Client: The site I'm asking about has a glycine, a residue with no side chain, in a loop just past a helix. It belongs to a KOW domain protein from Aminomonas paucivorans, and my binder is an antibody Fv.

Target: MGNLGDGAIPELVPGRVVRVRKGHDAGLWCVVVETDPESGRVLLVDGSLHPVDRPKRKNPKHLQVTRTVLEDVAARLASGKSLDNGWLARRIAALRDRGDAS

Starting design: VH: EVKLVESGGGLVKPGGSLKLSCAASGFPKFLSLMSWVRQTPEKRLEWVVSIANSGVAFYLDSVKGRFTVSRDNARNILYLQMTSLRSEDTAMYFCARRSVGFIARGDDRMVWGAGTSVTVSS VL: DVLMTQTPLSLPVSLGDQASISCRSSQTLIDDDGKSYLDWFLQKPGQSPKLLIYKASNRESGVPDRFSGSGSGTDFTLKISRVEAEDLGVYYCFQYEHVPHTFGGGTKLEIK

The two are predicted to dock like this:
């Protein structure tokens, strides 16, 4: 469920789309697969530069958190189904082709 | 290596309650779907409930409203609170963990515990 | 609910024989990702089940190559090319495309 009001900072739930703010990866579109409840860091994948077998660990403060949740990614993680690099990359590319995530 | 150890089973009368626990020992990755699966005396396997790291859970219809699953992700403990127990709930209850997403080299895709026995009898 | 039908219920074999076990689902198990979400487990006497094959045709790590899975959609087959004593036990198929997740009734592989 990605329906948040204007001005609210969206939760970093599985399937949440983020963009990297800073560093070498700046501008990259990624999807949250997990948050570490102790450290608060997030694991990010995009199916290409950060494939599902080598997720990038990031501090949330370095991320632009969007209002978009890829519900099919969230559903797959909740049901024990696989994430596939090509499948994920296509989901992200389709989002970029529509312009932006709100 | 991840090991799953179930506990809390026993003999209980119909209508009674039990709480099962499953402790993971070792270093499981997050990104897991944990489940309770039961095996009846007739050796039929029946999926009972699964719960993701997020807390989202899905139940077998016949236990919905009577069983409540929960997990403590920090301690790697899975629980099953059972109430209003019936004779058909008699089974060996297994804890199982499925790694979701990609399976890193050396990680098991699915691990089962040895089970804990629940008998519902007058 | 998705009904999973295994045949045969009992499969007596001699060591070294080929064995073939069928699993049929009442609904397609093909996901949007094009894969069939069907696993095969072996439960040896006195043990908990262990994963052999995942997503219809992929062998789990450490499973001998004499085990192979095939099929897609609704019809699935597990084959053992040369049965060994360690292969004896009950085989279950399991679908997790649809909730509730459901098992087949089992196929007991045993010595003639």
């Amino acid at each position: 469920m990605g329906n948040l009001g204007d001005g609210a900072i969206p939760e970093l739930v599985p399937g949440r789309v983020v963009r990297v703010r800073k560093g070498h990866d700046a501008g990259l579109w990624c999807v949250v697969v997990e948050t570490d409840p102790e450290s608060g860091r997030v694991l990010l994948v995009d199916g290409s530069l950060h494939p599902v077998d080598r997720p990038k660990r990031k501090n949330p403060k370095h991320l632009q958190v969007t209002r978009t949740v890829l519900e099919d990614v969230a559903a797959r993680l909740a049901s024990g189904k696989s994430l596939d690099n090509g499948w994920l990359a296509r989901r992200i590319a389709a989002l970029r082709d529509r312009g932006d995530a709100s | 290596e991840v090991k799953l150890v179930e506990s809390g089973g026993g003999l209980v009368k119909p209508g009674g309650s039990l709480k099962l626990s499953c402790a993971a020992s070792g270093f499981p990755k997050f990104l897991s779907l944990m489940s309770w699966v039961r095996q009846t005396p007739e050796k039929r396997l029946e999926w009972v409930v699964s719960i993701a790291n997020s807390g989202v859970a899905f139940y077998l219809d016949s236990v919905k409203g009577r069983f409540t699953v929960s997990r403590d992700n920090a301690r790697n403990i899975l629980y099953l609170q059972m109430t209003s127990l019936r004779s058909e709930d008699t089974a060996m209850y297994f804890c199982a963990r499925r790694s979701v997403g990609f399976i890193a080299r050396g990680d098991d895709r699915m691990v089962w515990g040895a089970g804990t026995s629940v008998t519902v009898s007058s | 609910d998705v009904l999973m039908t295994q045949t045969p219920l009992s499969l007596p074999v001699s060591l070294g024989d080929q064995a073939s076990i069928s699993c049929r689902s009442s609904q397609t198990l093909i996901d949007d990702d094009g894969k069939s979400y069907l696993d095969w487990f072996l439960q040896k006497p006195g043990q908990s089940p262990k994963l052999l094959i995942y997503k219809a045709s992929n062998r789990e790590s450490g499973v001998p190559d004499r085990f192979s899975g095939s099929g897609s959609g609704t019809d699935f087959t597990l084959k053992i090319s040369r049965v060994e004593a360690e292969d004896l036990g009950v085989y279950y198929c399991f679908q997790y495309e649809h909730v509730p997740h459901t098992f087949g009734g089992g196929t007991k592989l045993e010595i003639k």

Consultant: Every structure and outcome here is computed by comparing modelled interfaces, not measured. Numbering runs sequentially along each chain. HC and LC mark the binder's heavy and light chains; unmarked residues are the target's.

Client: If LC V99L were built, would it beat the starting design?

Consultant: Probably not; it is predicted to fall short. LC Val99, in CDR-L3, has no consistent target contact, yet with the longer leucine the complex cannot be placed reliably. The contacts don't say why.

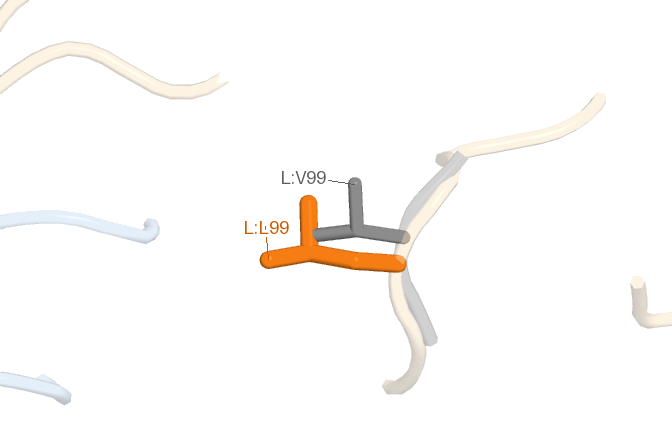
LC V99L, with the old side chain gray and the new one orange; target residues, blue in these close-ups, are too distant to appear. Only one of the repeated predictions is pictured each time, with dashes for its possible hydrogen bonds; the text counts only contacts that most of the models share.

Client: How does binding shift, if at all, with HC G101R plus LC V99L?

Consultant: Downward, in the prediction. Neither HC Gly101, in CDR-H3, nor LC Val99 holds the target steadily, and the variant's placement is uncertain. LC V99L already loses alone, so the arginine's effect is unknown.

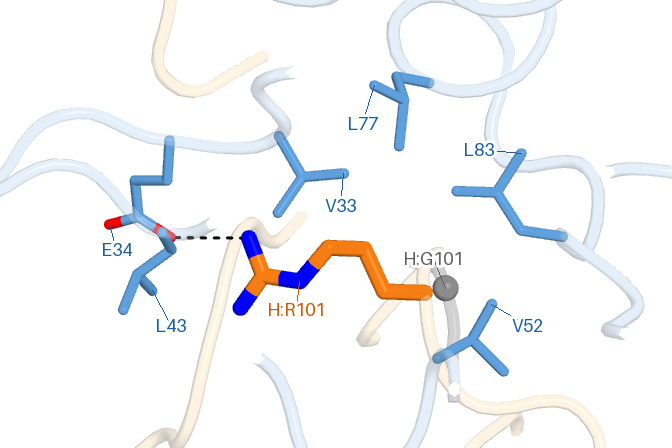
HC G101R with target Val33, Glu34, Leu43 and Leu77.

Client: Assess whether LC D33E with LC H101L damages binding.

Consultant: It does; predicted binding suffers. LC Asp33, in CDR-L1, forms a salt bridge with Arg76, and LC His101, in CDR-L3, grazes Ser79. Glutamate keeps the charge but reaches farther, which might spoil that pairing. With no dependable model, neither change can be singled out.

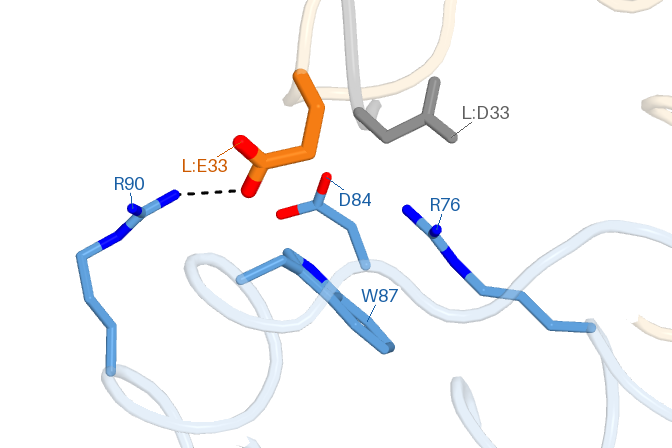
LC D33E with target Arg76, Asp84, Trp87 and Arg90.

Client: Give me a call on HC F30H: keep, cut, or indifferent?

Consultant: Cut; modelled binding worsens. HC Phe30, in CDR-H1, rests against Glu34 on a target strand. Histidine is smaller and more polar, so perhaps covers that surface less well, though its own position is unresolved.

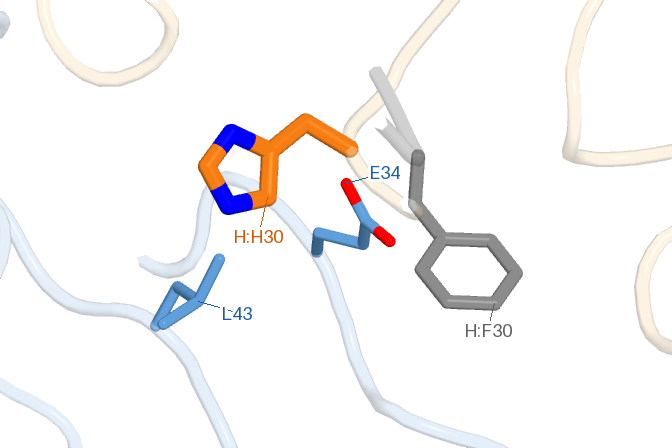
HC F30H, overlaid on the earlier design's pose, with target Glu34 and Leu43.

Client: Do HC V100L and LC H101L make a better or a worse binder?

Consultant: A worse one, by prediction. HC Val100, in CDR-H3, lies against Gly80, the loop glycine, and LC His101 skims neighbouring Ser79. The variant has no trustworthy binding arrangement, so the contacts cannot explain the drop.

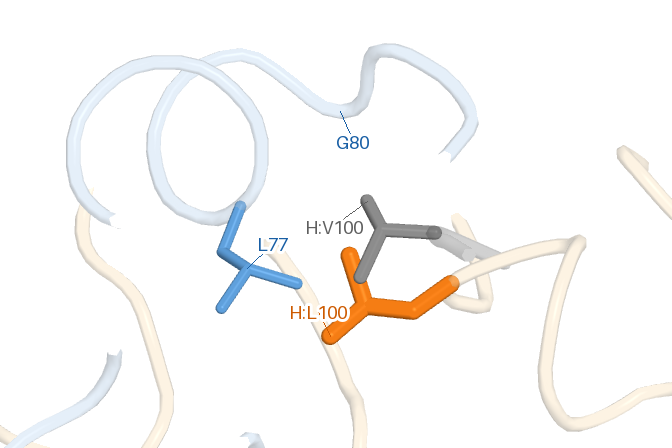
HC V100L with target Leu77 and Gly80.

Client: Would HC P28D beat the best design so far?

Consultant: Probably not; it is expected to bind less well. HC Pro28 makes no lasting target contact, and the aspartate variant docks uncertainly. Proline restricts the backbone, so it may help shape CDR-H1.

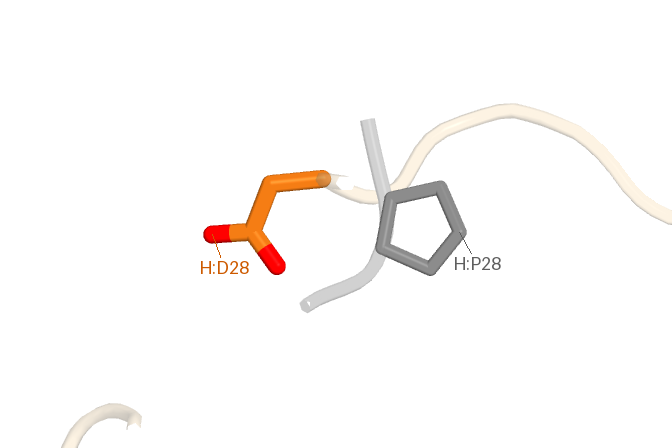
HC P28D, with no target residue near enough to draw.

Client: Which way does binding move with HC F58L and HC V100L?

Consultant: Sharply upward, in the prediction, so both are carried forward. In CDR-H2, HC Phe58 meets Ala78, while leucine there also reaches Ser79. HC Leu100 keeps valine's contact with Gly80 and adds Leu77. HC Phe102 loses its packing against Asp53, as does LC Asp33 against Arg76. Flexible nonpolar side chains plausibly fit the helix end more closely, but neither change can take the credit alone.

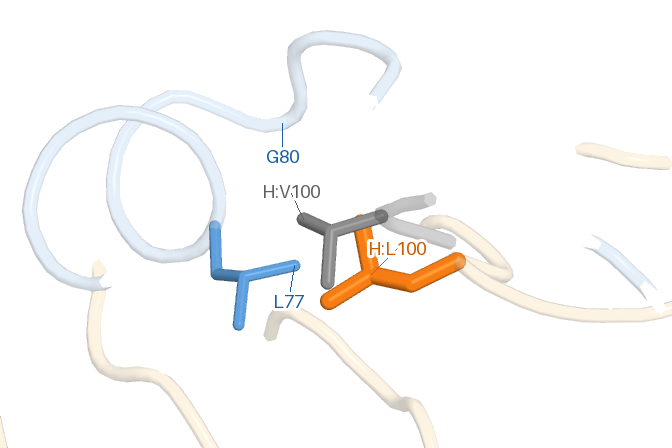
HC V100L with target Leu77 and Gly80.

Client: Does adding HC F30T and HC V56L harm binding?

Consultant: It does; computed binding declines. HC Phe30 lightly touches Glu34, Leu43 and Arg57, whereas the small threonine holds nothing consistently. In CDR-H2, HC Leu56 adds Ala74 to valine's contact with Ala78. HC Phe102 regains Asp53, but HC Leu58 loses Ser79. Losing the phenyl ring may be the cost, though the changes aren't separated.

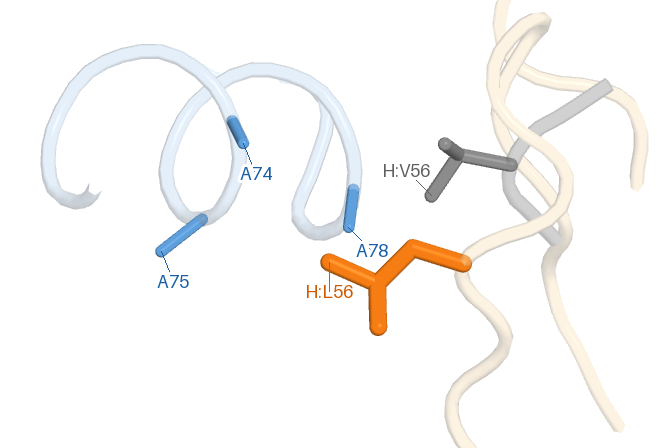
HC V56L with target Ala74, Ala75 and Ala78.

Client: Keep or cut HC F30L with HC L33D?

Consultant: Cut; predicted binding falls steeply, and no reliable complex emerges. The pair removes the ring of HC Phe30 and replaces HC Leu33, a CDR-H1 residue nestled against Ala78. Burying a charge beside alanine's methyl group would be costly, so I suspect the aspartate, but either change could contribute.

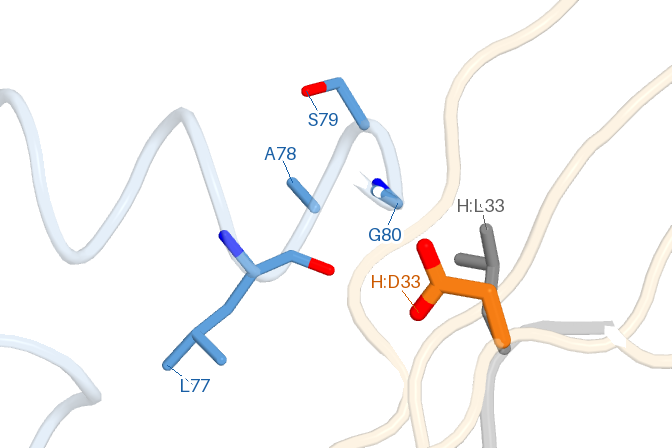
HC L33D with target Leu77, Ala78, Ser79 and Gly80.

Client: Is the binder better or worse with HC L100Y?

Consultant: Neither; it is predicted to stay comparable, so leucine remains. Tyrosine keeps the contacts with Leu77 and Gly80 and adds a hydrogen bond to the Leu77 backbone, while HC Phe102 picks up Val52, Leu77 and Leu83. There seems to be room for a ring, but the extra contacts bring no evident gain.

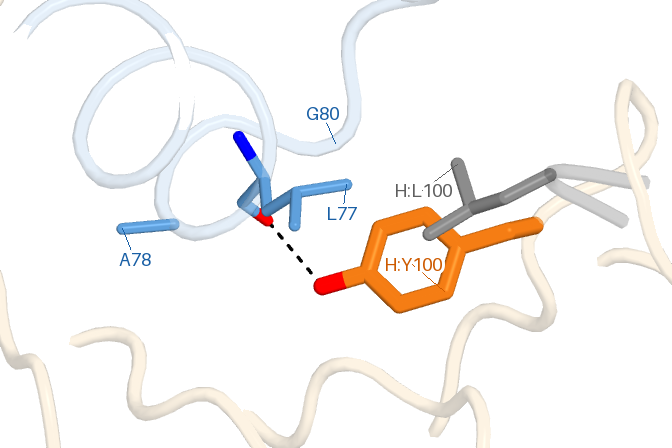
HC L100Y with target Leu77, Ala78 and Gly80.

Client: If HC A52L were built, would it beat the best design so far?

Consultant: Most likely, yes; predicted binding improves, and it is carried forward. HC Ala52, in CDR-H2, hardly reaches Leu77 and Ala78, whereas leucine sits firmly against both, probably filling a nonpolar gap. HC Asn53 also gains a hydrogen bond to Glu34, although HC Leu58 lets go of Ser79.

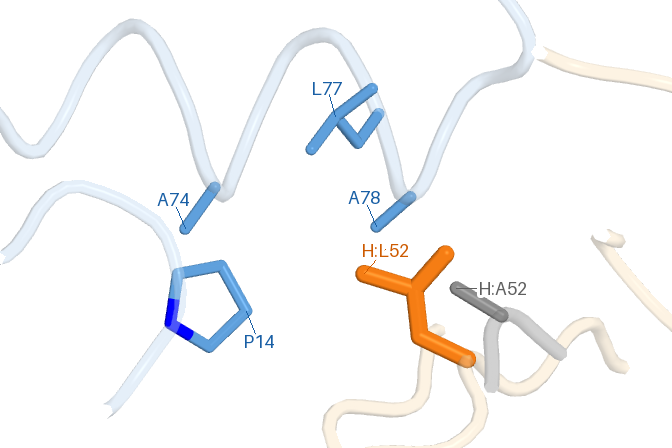
HC A52L with target Pro14, Ala74, Leu77 and Ala78.

Client: How does binding shift with LC Y96Q?

Consultant: Downward, as modelled. LC Tyr96, in CDR-L3, lies against Gly80; glutamine instead hydrogen-bonds to the backbone of Ser79 and Gly80. HC Leu58 regains Ser79, but HC Arg98 and HC Leu100 lose Gly80, and LC Tyr37 loses its hydrogen bond to Arg76. Those losses may outweigh the new bonds.

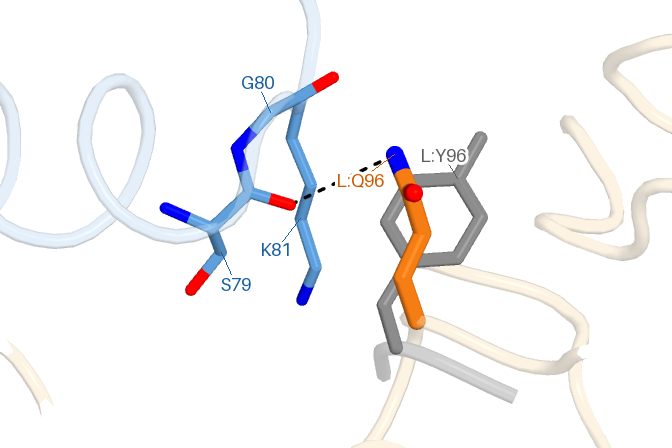
LC Y96Q with target Ser79, Gly80 and Lys81.

Client: Assess whether HC V56N hurts binding.

Consultant: It doesn't; predicted binding is stable, and valine stays. HC Val56 now only brushes Ala78, and asparagine only brushes Pro14. Such a marginal position can apparently accept a polar side chain.

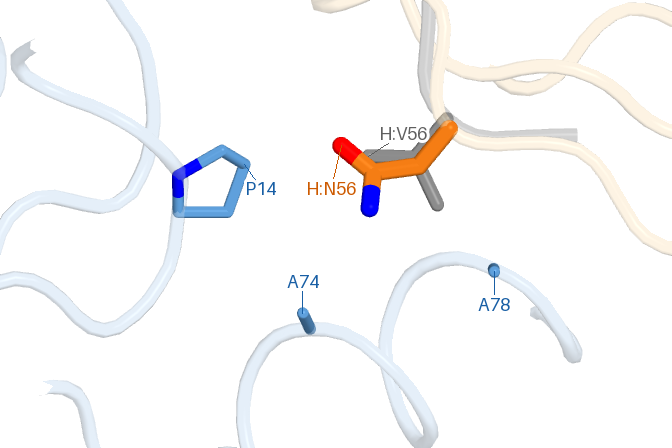
HC V56N with target Pro14, Ala74 and Ala78.

Client: What's your call on HC F102K?

Consultant: Indifferent; computed binding is flat, so phenylalanine stays. Both side chains, in CDR-H3, make only glancing contact with Asp53. Lysine offers the opposite charge, but no salt bridge appears.

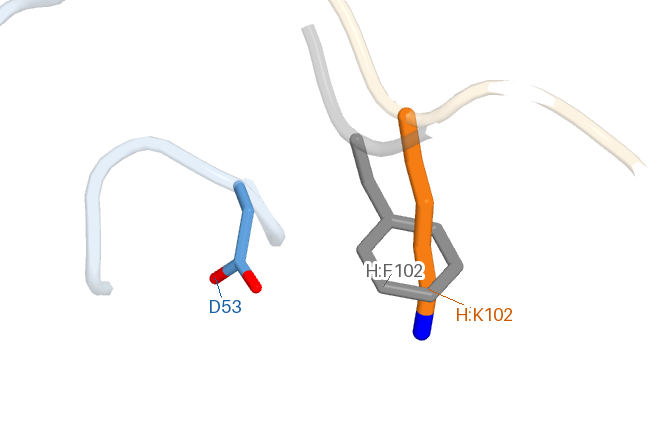
HC F102K with target Asp53.

Client: Does LC H101L by itself make a better or a worse binder?

Consultant: Neither; the prediction is comparable, and histidine stays. LC His101 now sits against Ser79. Leucine loosens that contact, while LC Tyr96 gains one with Lys81, perhaps compensating. This design tolerates a change that featured in losing pairs on the starting one.

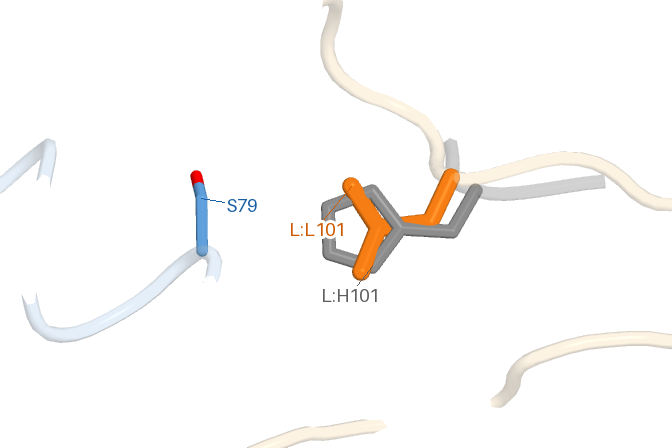
LC H101L with target Ser79.

Client: Would LC H101W beat the best design so far?

Consultant: Probably not; it is predicted to fall far short. Tryptophan extends histidine's contact with Ser79 to Gly80, and LC Lys35 gains a salt bridge to Asp84. However, HC Leu33 loses Ala78 and HC Ser54 loses Pro14. Since leucine is tolerated, I infer that the bulky double ring nudges the heavy chain's contacts out of place.

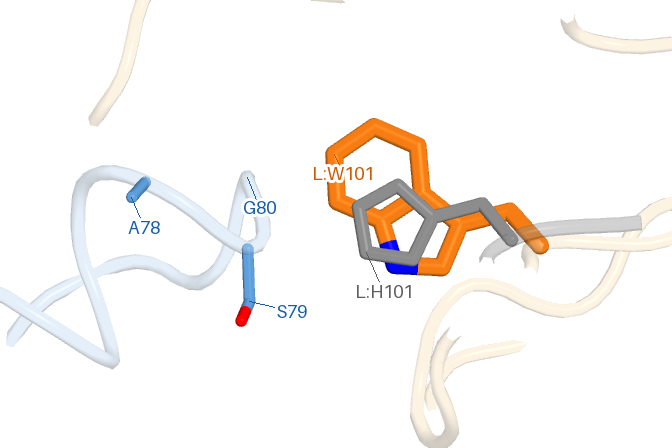
LC H101W with target Ala78, Ser79 and Gly80.

Client: Does binding shift at all with LC Y96N?

Consultant: Not appreciably, in the prediction, so tyrosine stays. Asparagine trades the ring's contact with Gly80 for a hydrogen bond to the Ser79 backbone. Unlike the longer glutamine, it leaves neighbouring contacts intact, which suggests those matter more than the ring itself.

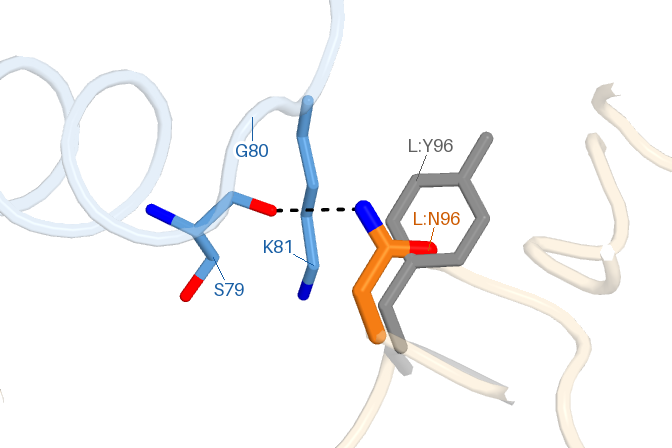
LC Y96N with target Ser79, Gly80 and Lys81.

Client: Assess whether LC Y37E damages binding.

Consultant: It does; predicted binding suffers badly. LC Tyr37, in CDR-L1, leans on Lys81 and hydrogen-bonds to Arg76 and the Ser82 backbone. Glutamate keeps only the Lys81 contact. LC Asp31 also loses its salt bridge to Lys81, LC Lys55 loses Ser82, and LC Asp32 approaches the like-charged Asp72. New links from HC Asn53 to Glu34 and LC Lys35 to Asp84 don't compensate. Despite the basic residues nearby, tyrosine's reach and hydroxyl seem more useful than a negative charge.

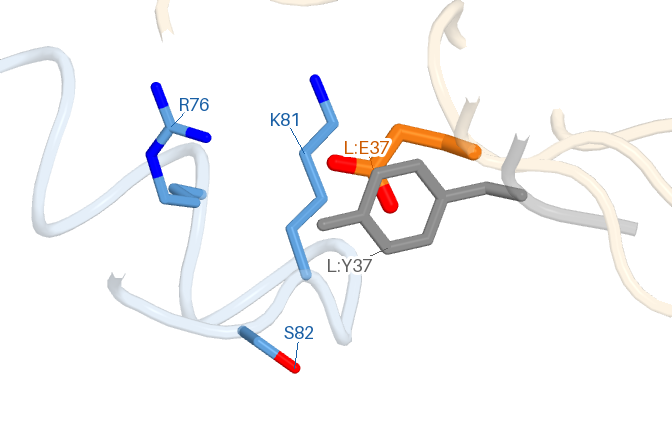
LC Y37E with target Arg76, Lys81 and Ser82.

Client: Which design comes out best overall?

Consultant: The one carrying HC A52L, HC F58L and HC V100L. It is predicted to bind far better than the start, with moderate confidence in its modelled interface.

Final design: VH: EVKLVESGGGLVKPGGSLKLSCAASGFPKFLSLMSWVRQTPEKRLEWVVSILNSGVALYLDSVKGRFTVSRDNARNILYLQMTSLRSEDTAMYFCARRSLGFIARGDDRMVWGAGTSVTVSS VL: DVLMTQTPLSLPVSLGDQASISCRSSQTLIDDDGKSYLDWFLQKPGQSPKLLIYKASNRESGVPDRFSGSGSGTDFTLKISRVEAEDLGVYYCFQYEHVPHTFGGGTKLEIK

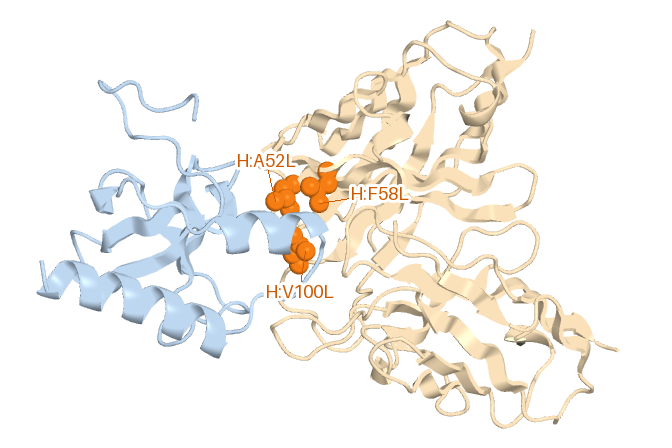
The whole final complex, with the target pale blue, the binder pale orange and side chains that differ from the start as orange spheres.

Client: So what does this target want from a binder?

Consultant: The predictions favor nonpolar packing around Leu77, Ala78 and Gly80, supplied by leucines at HC 33, 52, 58 and 100. The evidence is cleanest at HC 52, and tyrosine does about as well at HC 100.

Beside that patch, they favor keeping a polar network: LC Tyr37 bonding to Arg76 and Ser82, LC Lys55 to Ser82, and the acidic LC Asp31, Asp33 and Glu97 pairing with Arg76 or Lys81. Around Glu34, they favor HC Phe30, since every design replacing it fares worse, with hydrogen bonds from HC Asn53 and the HC Leu31 backbone. HC 56 and HC 102 appear more forgiving.

They disfavor glutamate at LC 37, tryptophan at LC 101, glutamine at LC 96 and, less certainly, a charge at HC 33. HC Pro28 and LC Val99 look worth keeping despite making no steady contact. Added contacts tend not to pay when they loosen the existing hold on Ala78 through Ser82.